# Designing a minibinder against a Mogibacterium ImmA/IrrE family metallo-endopeptidase

Target sequence: MTRYEKLLAEYEDRVSVYERPSLIDGFIIDDCILINTHLTESEKLCILAEELGHYETSVGDLTFLDSIPKLKQEYRARKWGIEKICPYSTIQTAISNGCSNVYELSEELDLSVNFLNEALRYYNFI

Starting binder: NNYSKEEVEEKLKPFIEALEKSGASEELIRKVKEIKKRLINFGLDPEAVREILQKFIRKWLAR

Predicted starting complex, target first:
Amino acid sequence: MTRYEKLLAEYEDRVSVYERPSLIDGFIIDDCILINTHLTESEKLCILAEELGHYETSVGDLTFLDSIPKLKQEYRARKWGIEKICPYSTIQTAISNGCSNVYELSEELDLSVNFLNEALRYYNFI
Amino acid sequence: NNYSKEEVEEKLKPFIEALEKSGASEELIRKVKEIKKRLINFGLDPEAVREILQKFIRKWLAR
């Protein structure tokens, strides 16, 4: 099973995930997550982790009701997603195995470069 | 790219009309229409829109 398929299986009883062509990468409304079917497997994993971050860190309804400032919501969800699929020890191990740049980390960890740059900033590697 | 926005609206019309005739509250009808509009603008196909709206309605009515 891919990392994406494993994460889907972990949440199959809690959220409904729809893979469809879309103009955006992903979104969540209530417990329904959309993932753009045109993303690569590593991109789908990263987007799913971010949407699950919204699921796990939001209080109240995930519809259009304003209950939390958008920037604070995005930070909480991103933090959760990074820690979920890219723990600090995962990066340390990859560096110990010889990864020396974000592109090598991306290939080793099967995560998008954009997501890894955010994780590296979050953990103060860069 | 398989469905125009107008095609999706047309395929969802019977679903919206059934909701309006069901005795659903004005608030539920407004929220469903707003969510529908956003989903169509994201380029979703009619079956995906219908499935997401149905799940939202079921949870609304269960609370």

All structures and binding effects here are computed predictions, not measurements.

## Binder helices 2 and 3

Q: Is p.Arg38Asp + p.Phe42Tyr, in helix 2, something I'd regret ordering?

A: Not really; predicted binding is about level with the reference, the best design so far, which stays. Asp38 gives up Arg38's contact with target Phe64. Tyr42 loses a backbone hydrogen bond to target Ser22 but keeps the one to Leu23 and still covers Ile24 and Phe27, so this patch seems to accept either ring.

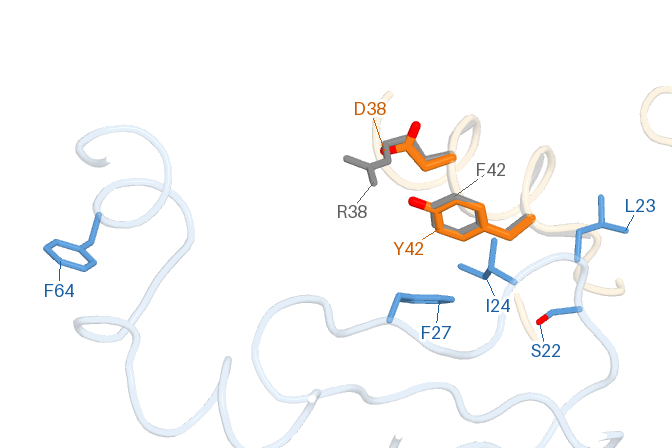
Binder p.Arg38Asp + p.Phe42Tyr near target Ser22, Leu23, Ile24, Phe27 and Phe64, with old side chains gray, new ones orange and target residues blue. Dashes in these pictures mark polar contacts in a single prediction; the text counts only contacts that most of the models share.

Q: Does p.Lys55Arg + p.Trp60Arg, in helix 3, hurt binding?

A: No, it is predicted to help greatly, and this variant becomes the reference. Arg55 keeps the lysine's links to target Ser16 and Asp31 but leaves Cys32. Trp60 had no lasting contact, whereas Arg60 forms salt bridges with target Asp30 and Asp61. Positive charge beside these acids is a plausible cause, though neither substitution is tested alone.

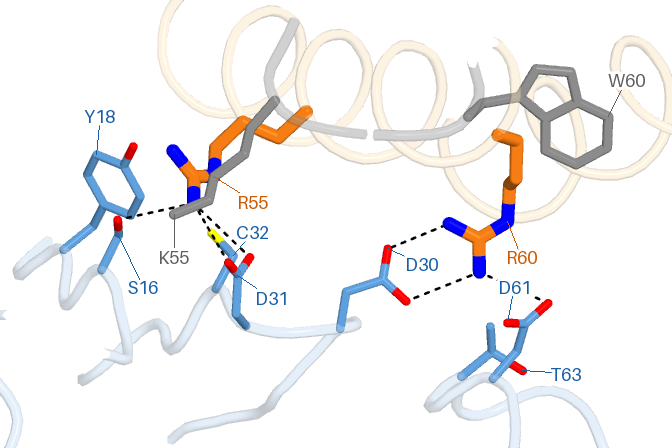
Binder p.Lys55Arg + p.Trp60Arg near target Ser16, Asp30, Asp31 and Asp61.

Q: Would p.Phe42Met + p.Ala48Asp + p.Arg55His hurt how this binder sticks to the target?

A: Yes, it is predicted to hurt badly, and no reliable complex emerges. In the reference, Phe42 covers target Ile24, Phe27 and Phe64, Ala48 in helix 3 touches target Arg20, and Arg55 pairs with target Asp31. A ring and a dependable positive charge disappear together, so blame cannot be assigned.

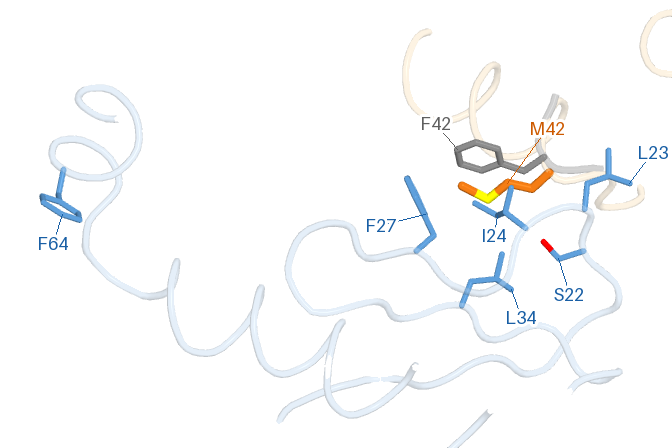
Binder p.Phe42Met near target Leu23, Ile24, Phe27 and Phe64.

## The surface around target Phe27

Q: Were the binder to carry p.Phe42Asn, how would it fare?

A: Likely worse than the reference. Asn42 keeps the backbone bond to target Leu23 and still meets Ile24 and Phe27, but loses Ser22 and Phe64. A small polar amide probably covers this greasy patch less well than a ring.

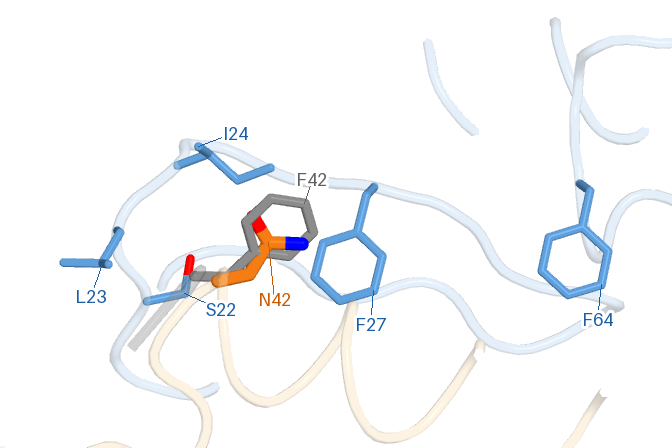
Binder p.Phe42Asn near target Ser22, Leu23, Ile24, Phe27 and Phe64.

Q: Would I regret ordering p.Ile35Gln + p.Phe42Leu + p.Ala48Pro?

A: Probably; predicted binding gets far worse, and the binder's placement is uncertain. Ile35, in helix 2, only grazes target Ile29 and Phe64 in the reference. Leu42 removes the ring against target Phe27, and proline may distort helix 3 beside target Arg20. Any of the three could contribute.

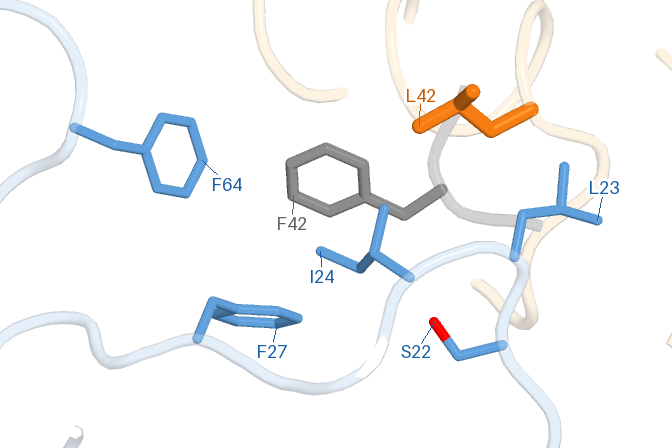
Binder p.Phe42Leu, laid onto the earlier design's pose, near target Ile24, Phe27 and Phe64.

Q: Does p.Leu39Phe + p.Phe42Asn, in helix 2, weaken binding?

A: No, it is predicted to help, making this the reference. Leu39 touched only target Phe27, while Phe39 also reaches Cys32 and Leu34. Asn42 again holds target Leu23, Ile24 and Phe27. The binder shifts, bringing its Lys31 to target Asp30, Ile35 onto Ile29, and Arg38 from Phe64 to Phe27. Since Asn42 alone does worse, the gain points to Phe39, whose larger ring probably fills this hydrophobic surface better.

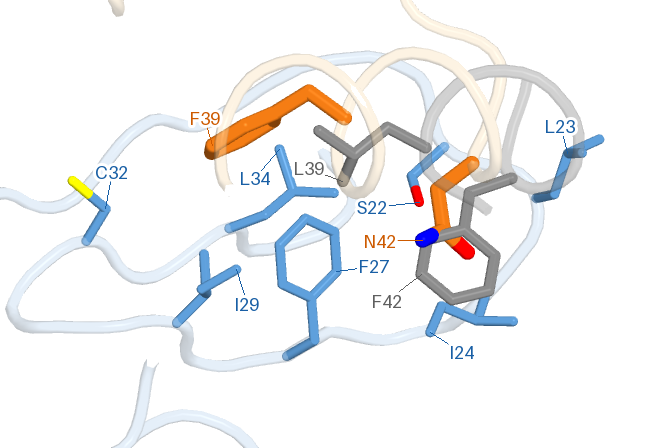
Binder p.Leu39Phe + p.Phe42Asn near target Ile24, Phe27, Cys32 and Leu34.

## Contacts around target Tyr18 and Ile24

Q: Would p.Ile52Leu, in helix 3, loosen the binder's hold?

A: Yes, a large loss is predicted, with no trustworthy binding arrangement. Ile52 rests against target Tyr18. Leucine is the same size and similarly hydrophobic but branches farther from the backbone, which suggests that shape matters here.

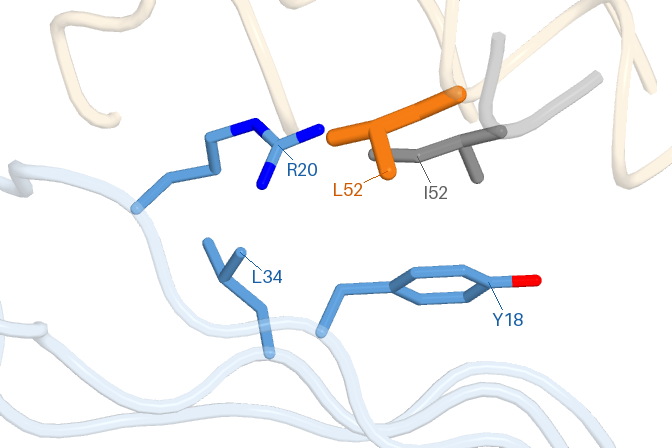
Binder p.Ile52Leu near target Tyr18, Arg20 and Leu34.

Q: How would a binder carrying p.Arg30Ala + p.Asn42Tyr + p.Ile52Gln fare?

A: Likely far worse than the reference, with no convincing complex. Ala30, in helix 2, removes a side chain that lies against target Phe64, Tyr42 adds bulk beside target Ile24 and Phe27, and Gln52 replaces target Tyr18's nonpolar partner. Position 52's sensitivity makes glutamine a suspect, though it is not isolated.

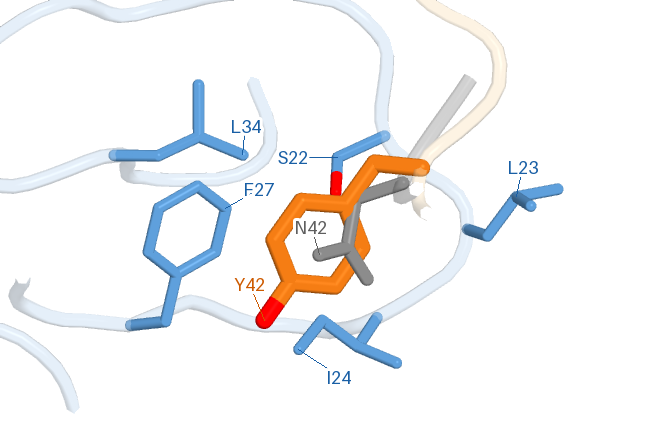
Binder p.Asn42Tyr, laid onto the earlier design's pose, near target Leu23, Ile24 and Phe27.

Q: Is p.Asn42His + p.Glu51Trp an order I'd regret?

A: Probably; computed binding is far worse. His42 regains the bond to target Ser22 but leaves Phe27. In helix 3, Trp51 trades a salt bridge with target Arg20 for packing against Ser16, Tyr18 and Cys32. The binder moves, and its Lys31 loses target Asp30 while Arg38 loses Phe27 and Ile29. The new packing apparently fails to repay these losses.

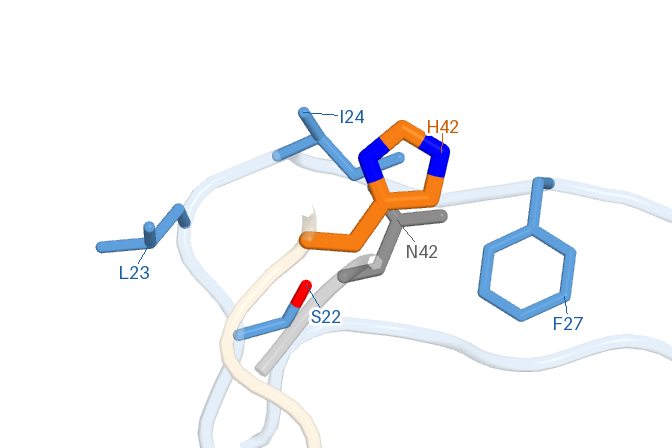
Binder p.Asn42His near target Ser22, Leu23, Ile24 and Phe27.

## The acidic patch at target Asp30

Q: Does p.Lys31Arg, in helix 2, hurt binding?

A: No, predicted binding improves, and the variant becomes the reference. Lys31 pairs with target Asp30 and Asp61 and touches Phe64. Arg31 keeps only Asp30, which binder Ile35 now also meets. Arginine's flat, charged tip may grip that carboxylate better, but the contacts alone do not explain the gain.

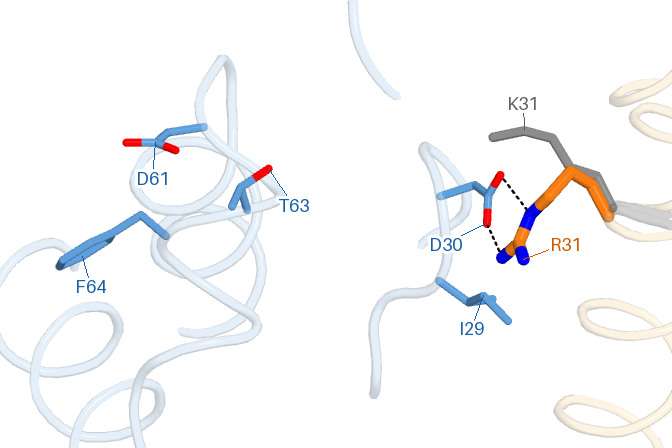
Binder p.Lys31Arg near target Asp30, Asp61 and Phe64.

## Helix 3 and the loop before it

Q: Would p.Ala48Phe + p.Arg55Leu hurt how the binder sticks?

A: Yes, it is predicted to hurt severely, leaving the binding position unresolved. In the reference, Ala48 just brushes target Arg20, and Arg55 now lies against target Tyr18. Phe48 may crowd the interface, or Leu55 may lack the reach and charge of arginine.

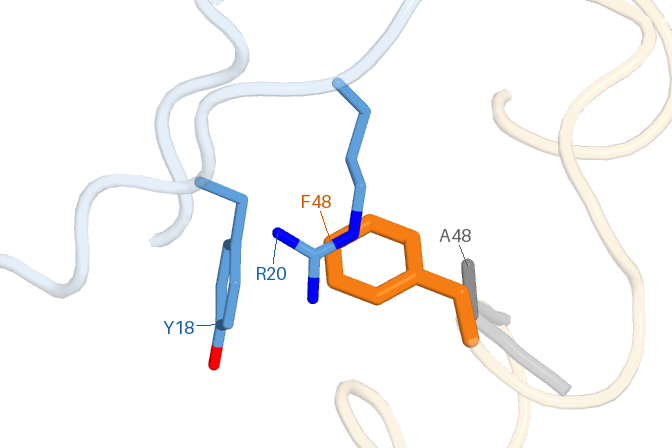
Binder p.Ala48Phe, laid onto the earlier design's pose, near target Tyr18 and Arg20.

Q: Were the binder to carry p.Leu44Ala + p.Ile52Val, how would it do?

A: Likely far worse than the reference; no dependable complex is found. Leu44, in the loop, nestles against target Arg20 and Leu34, and Ile52 against target Tyr18. Both substitutions shorten hydrophobic side chains and could leave gaps.

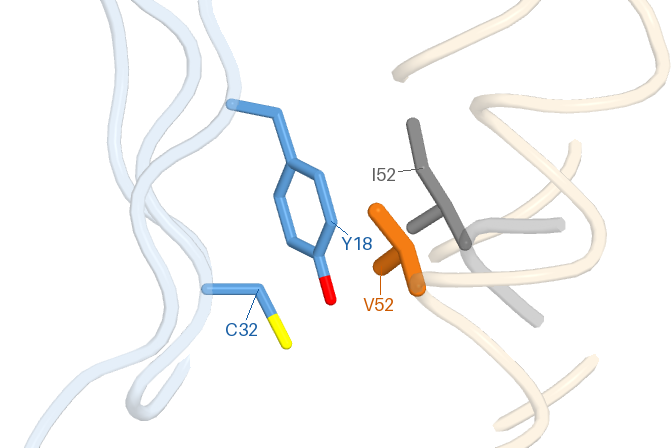
Binder p.Ile52Val near target Tyr18 and Cys32.

Q: Would I regret ordering p.Arg38Val + p.Leu44Phe + p.Ile52Val?

A: Probably; predicted binding falls sharply, and the docking is doubtful. Val38 shortens a side chain spanning target Phe27 and Ile29, while Phe44 adds bulk by target Arg20 and Leu34. Val52 recurs from the previous variant, so the effect of Phe44 itself is unclear.

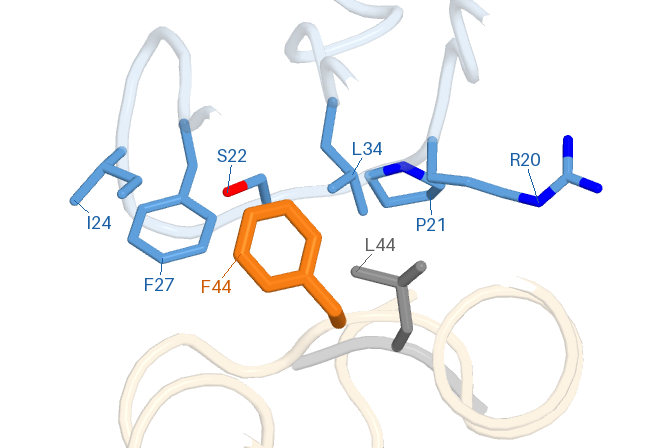
Binder p.Leu44Phe near target Arg20, Phe27 and Leu34.

Q: Does p.Phe39Tyr + p.Leu44Trp harm binding?

A: Yes, it is predicted to do great harm, and no clear bound arrangement appears. Tyr39 adds a hydroxyl where Phe39 meets target Phe27, Cys32 and Leu34. Trp44 puts a double ring in leucine's place beside target Arg20 and Leu34. A buried polar group or crowding could be responsible.

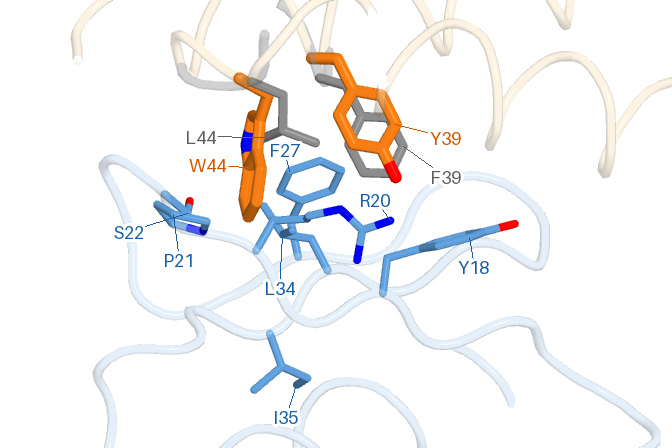
Binder p.Phe39Tyr + p.Leu44Trp, laid onto the earlier design's pose, near target Arg20, Phe27 and Leu34.

## Charged positions around the interface

Q: Would p.Asp45Thr + p.Arg55Lys + p.Arg58Lys weaken the binder's hold?

A: No, it is predicted to help, actually, and becomes the reference. Lys55 restores the starting residue and lies against target Tyr18 as Arg55 does. Positions 45, in the loop, and 58, in helix 3, have no lasting target contact before or after. The contacts leave this gain unexplained.

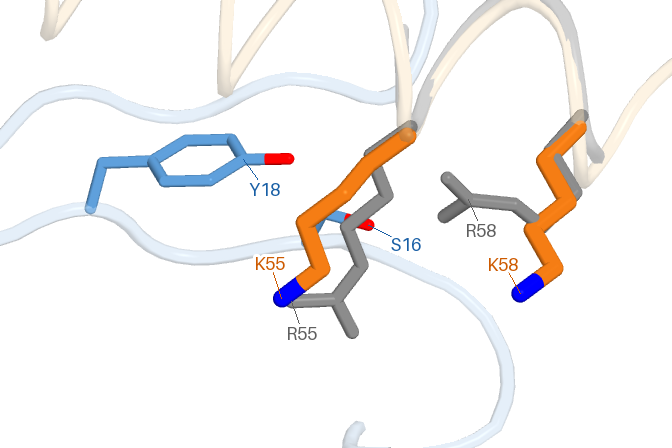
Binder p.Arg55Lys + p.Arg58Lys near target Ser16 and Tyr18.

Q: How would the binder fare with p.Ile35Val + p.Arg60Asp?

A: Likely worse than the reference. Val35 keeps target Ile29 but no longer reaches Asp30. Asp60 loses the salt bridge to target Asp30 and may be repelled by it. Binder Lys55 also leaves target Tyr18. Either substitution could be responsible.

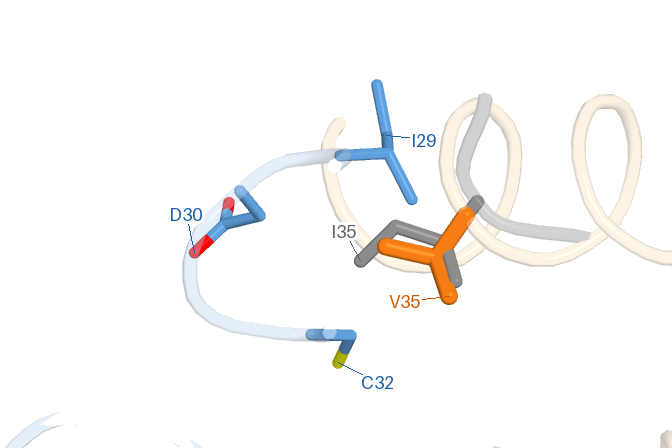
Binder p.Ile35Val near target Ile29, Asp30 and Cys32.

## What the target asks of a binder

The best design carries p.Lys31Arg + p.Leu39Phe + p.Phe42Asn + p.Asp45Thr + p.Arg58Lys + p.Trp60Arg. It is predicted to bind far better than the start, with a confidently modelled interface.

Final binder: NNYSKEEVEEKLKPFIEALEKSGASEELIRRVKEIKKRFINNGLTPEAVREILQKFIKKRLAR

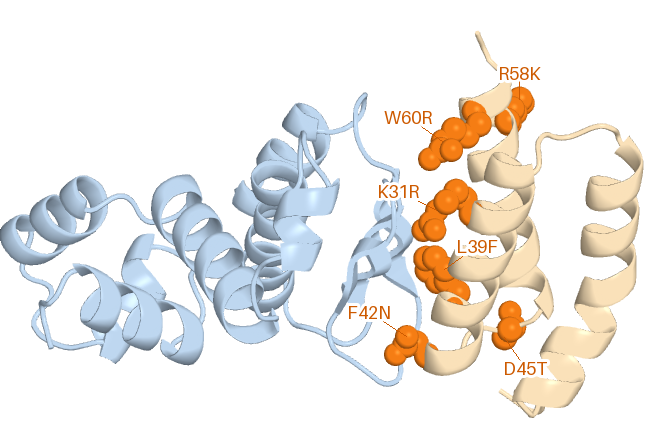
The whole final complex, with the target pale blue, the binder pale orange and side chains that differ from the start as orange spheres.

The predictions favor a closely fitted hydrophobic core. Binder Phe39 covers target Phe27, Cys32 and Leu34, Ile52 meets Tyr18, and Leu44 sits against Arg20 and Leu34. Binder Ile35, Arg38 and Phe56 extend the packing across target Phe27, Ile29, Asp30 and Cys32, and the long chain of Lys55 lies along Tyr18. Position 42 bonds to target Leu23 through its backbone; asparagine serves there alongside Phe39, although it is a predicted loss alone.

Around this core they favor complementary charges: binder Arg31 and Arg60 at target Asp30, Lys59 at Asp31, and Glu51 at Arg20.

The clearest thing to avoid is replacing Ile52, where even leucine brings a large predicted loss. Resizing Leu44, replacing Ala48 or Glu51, adding a hydroxyl at 39 and placing an acid at 60 also look unfavorable, though each is tested only alongside other substitutions.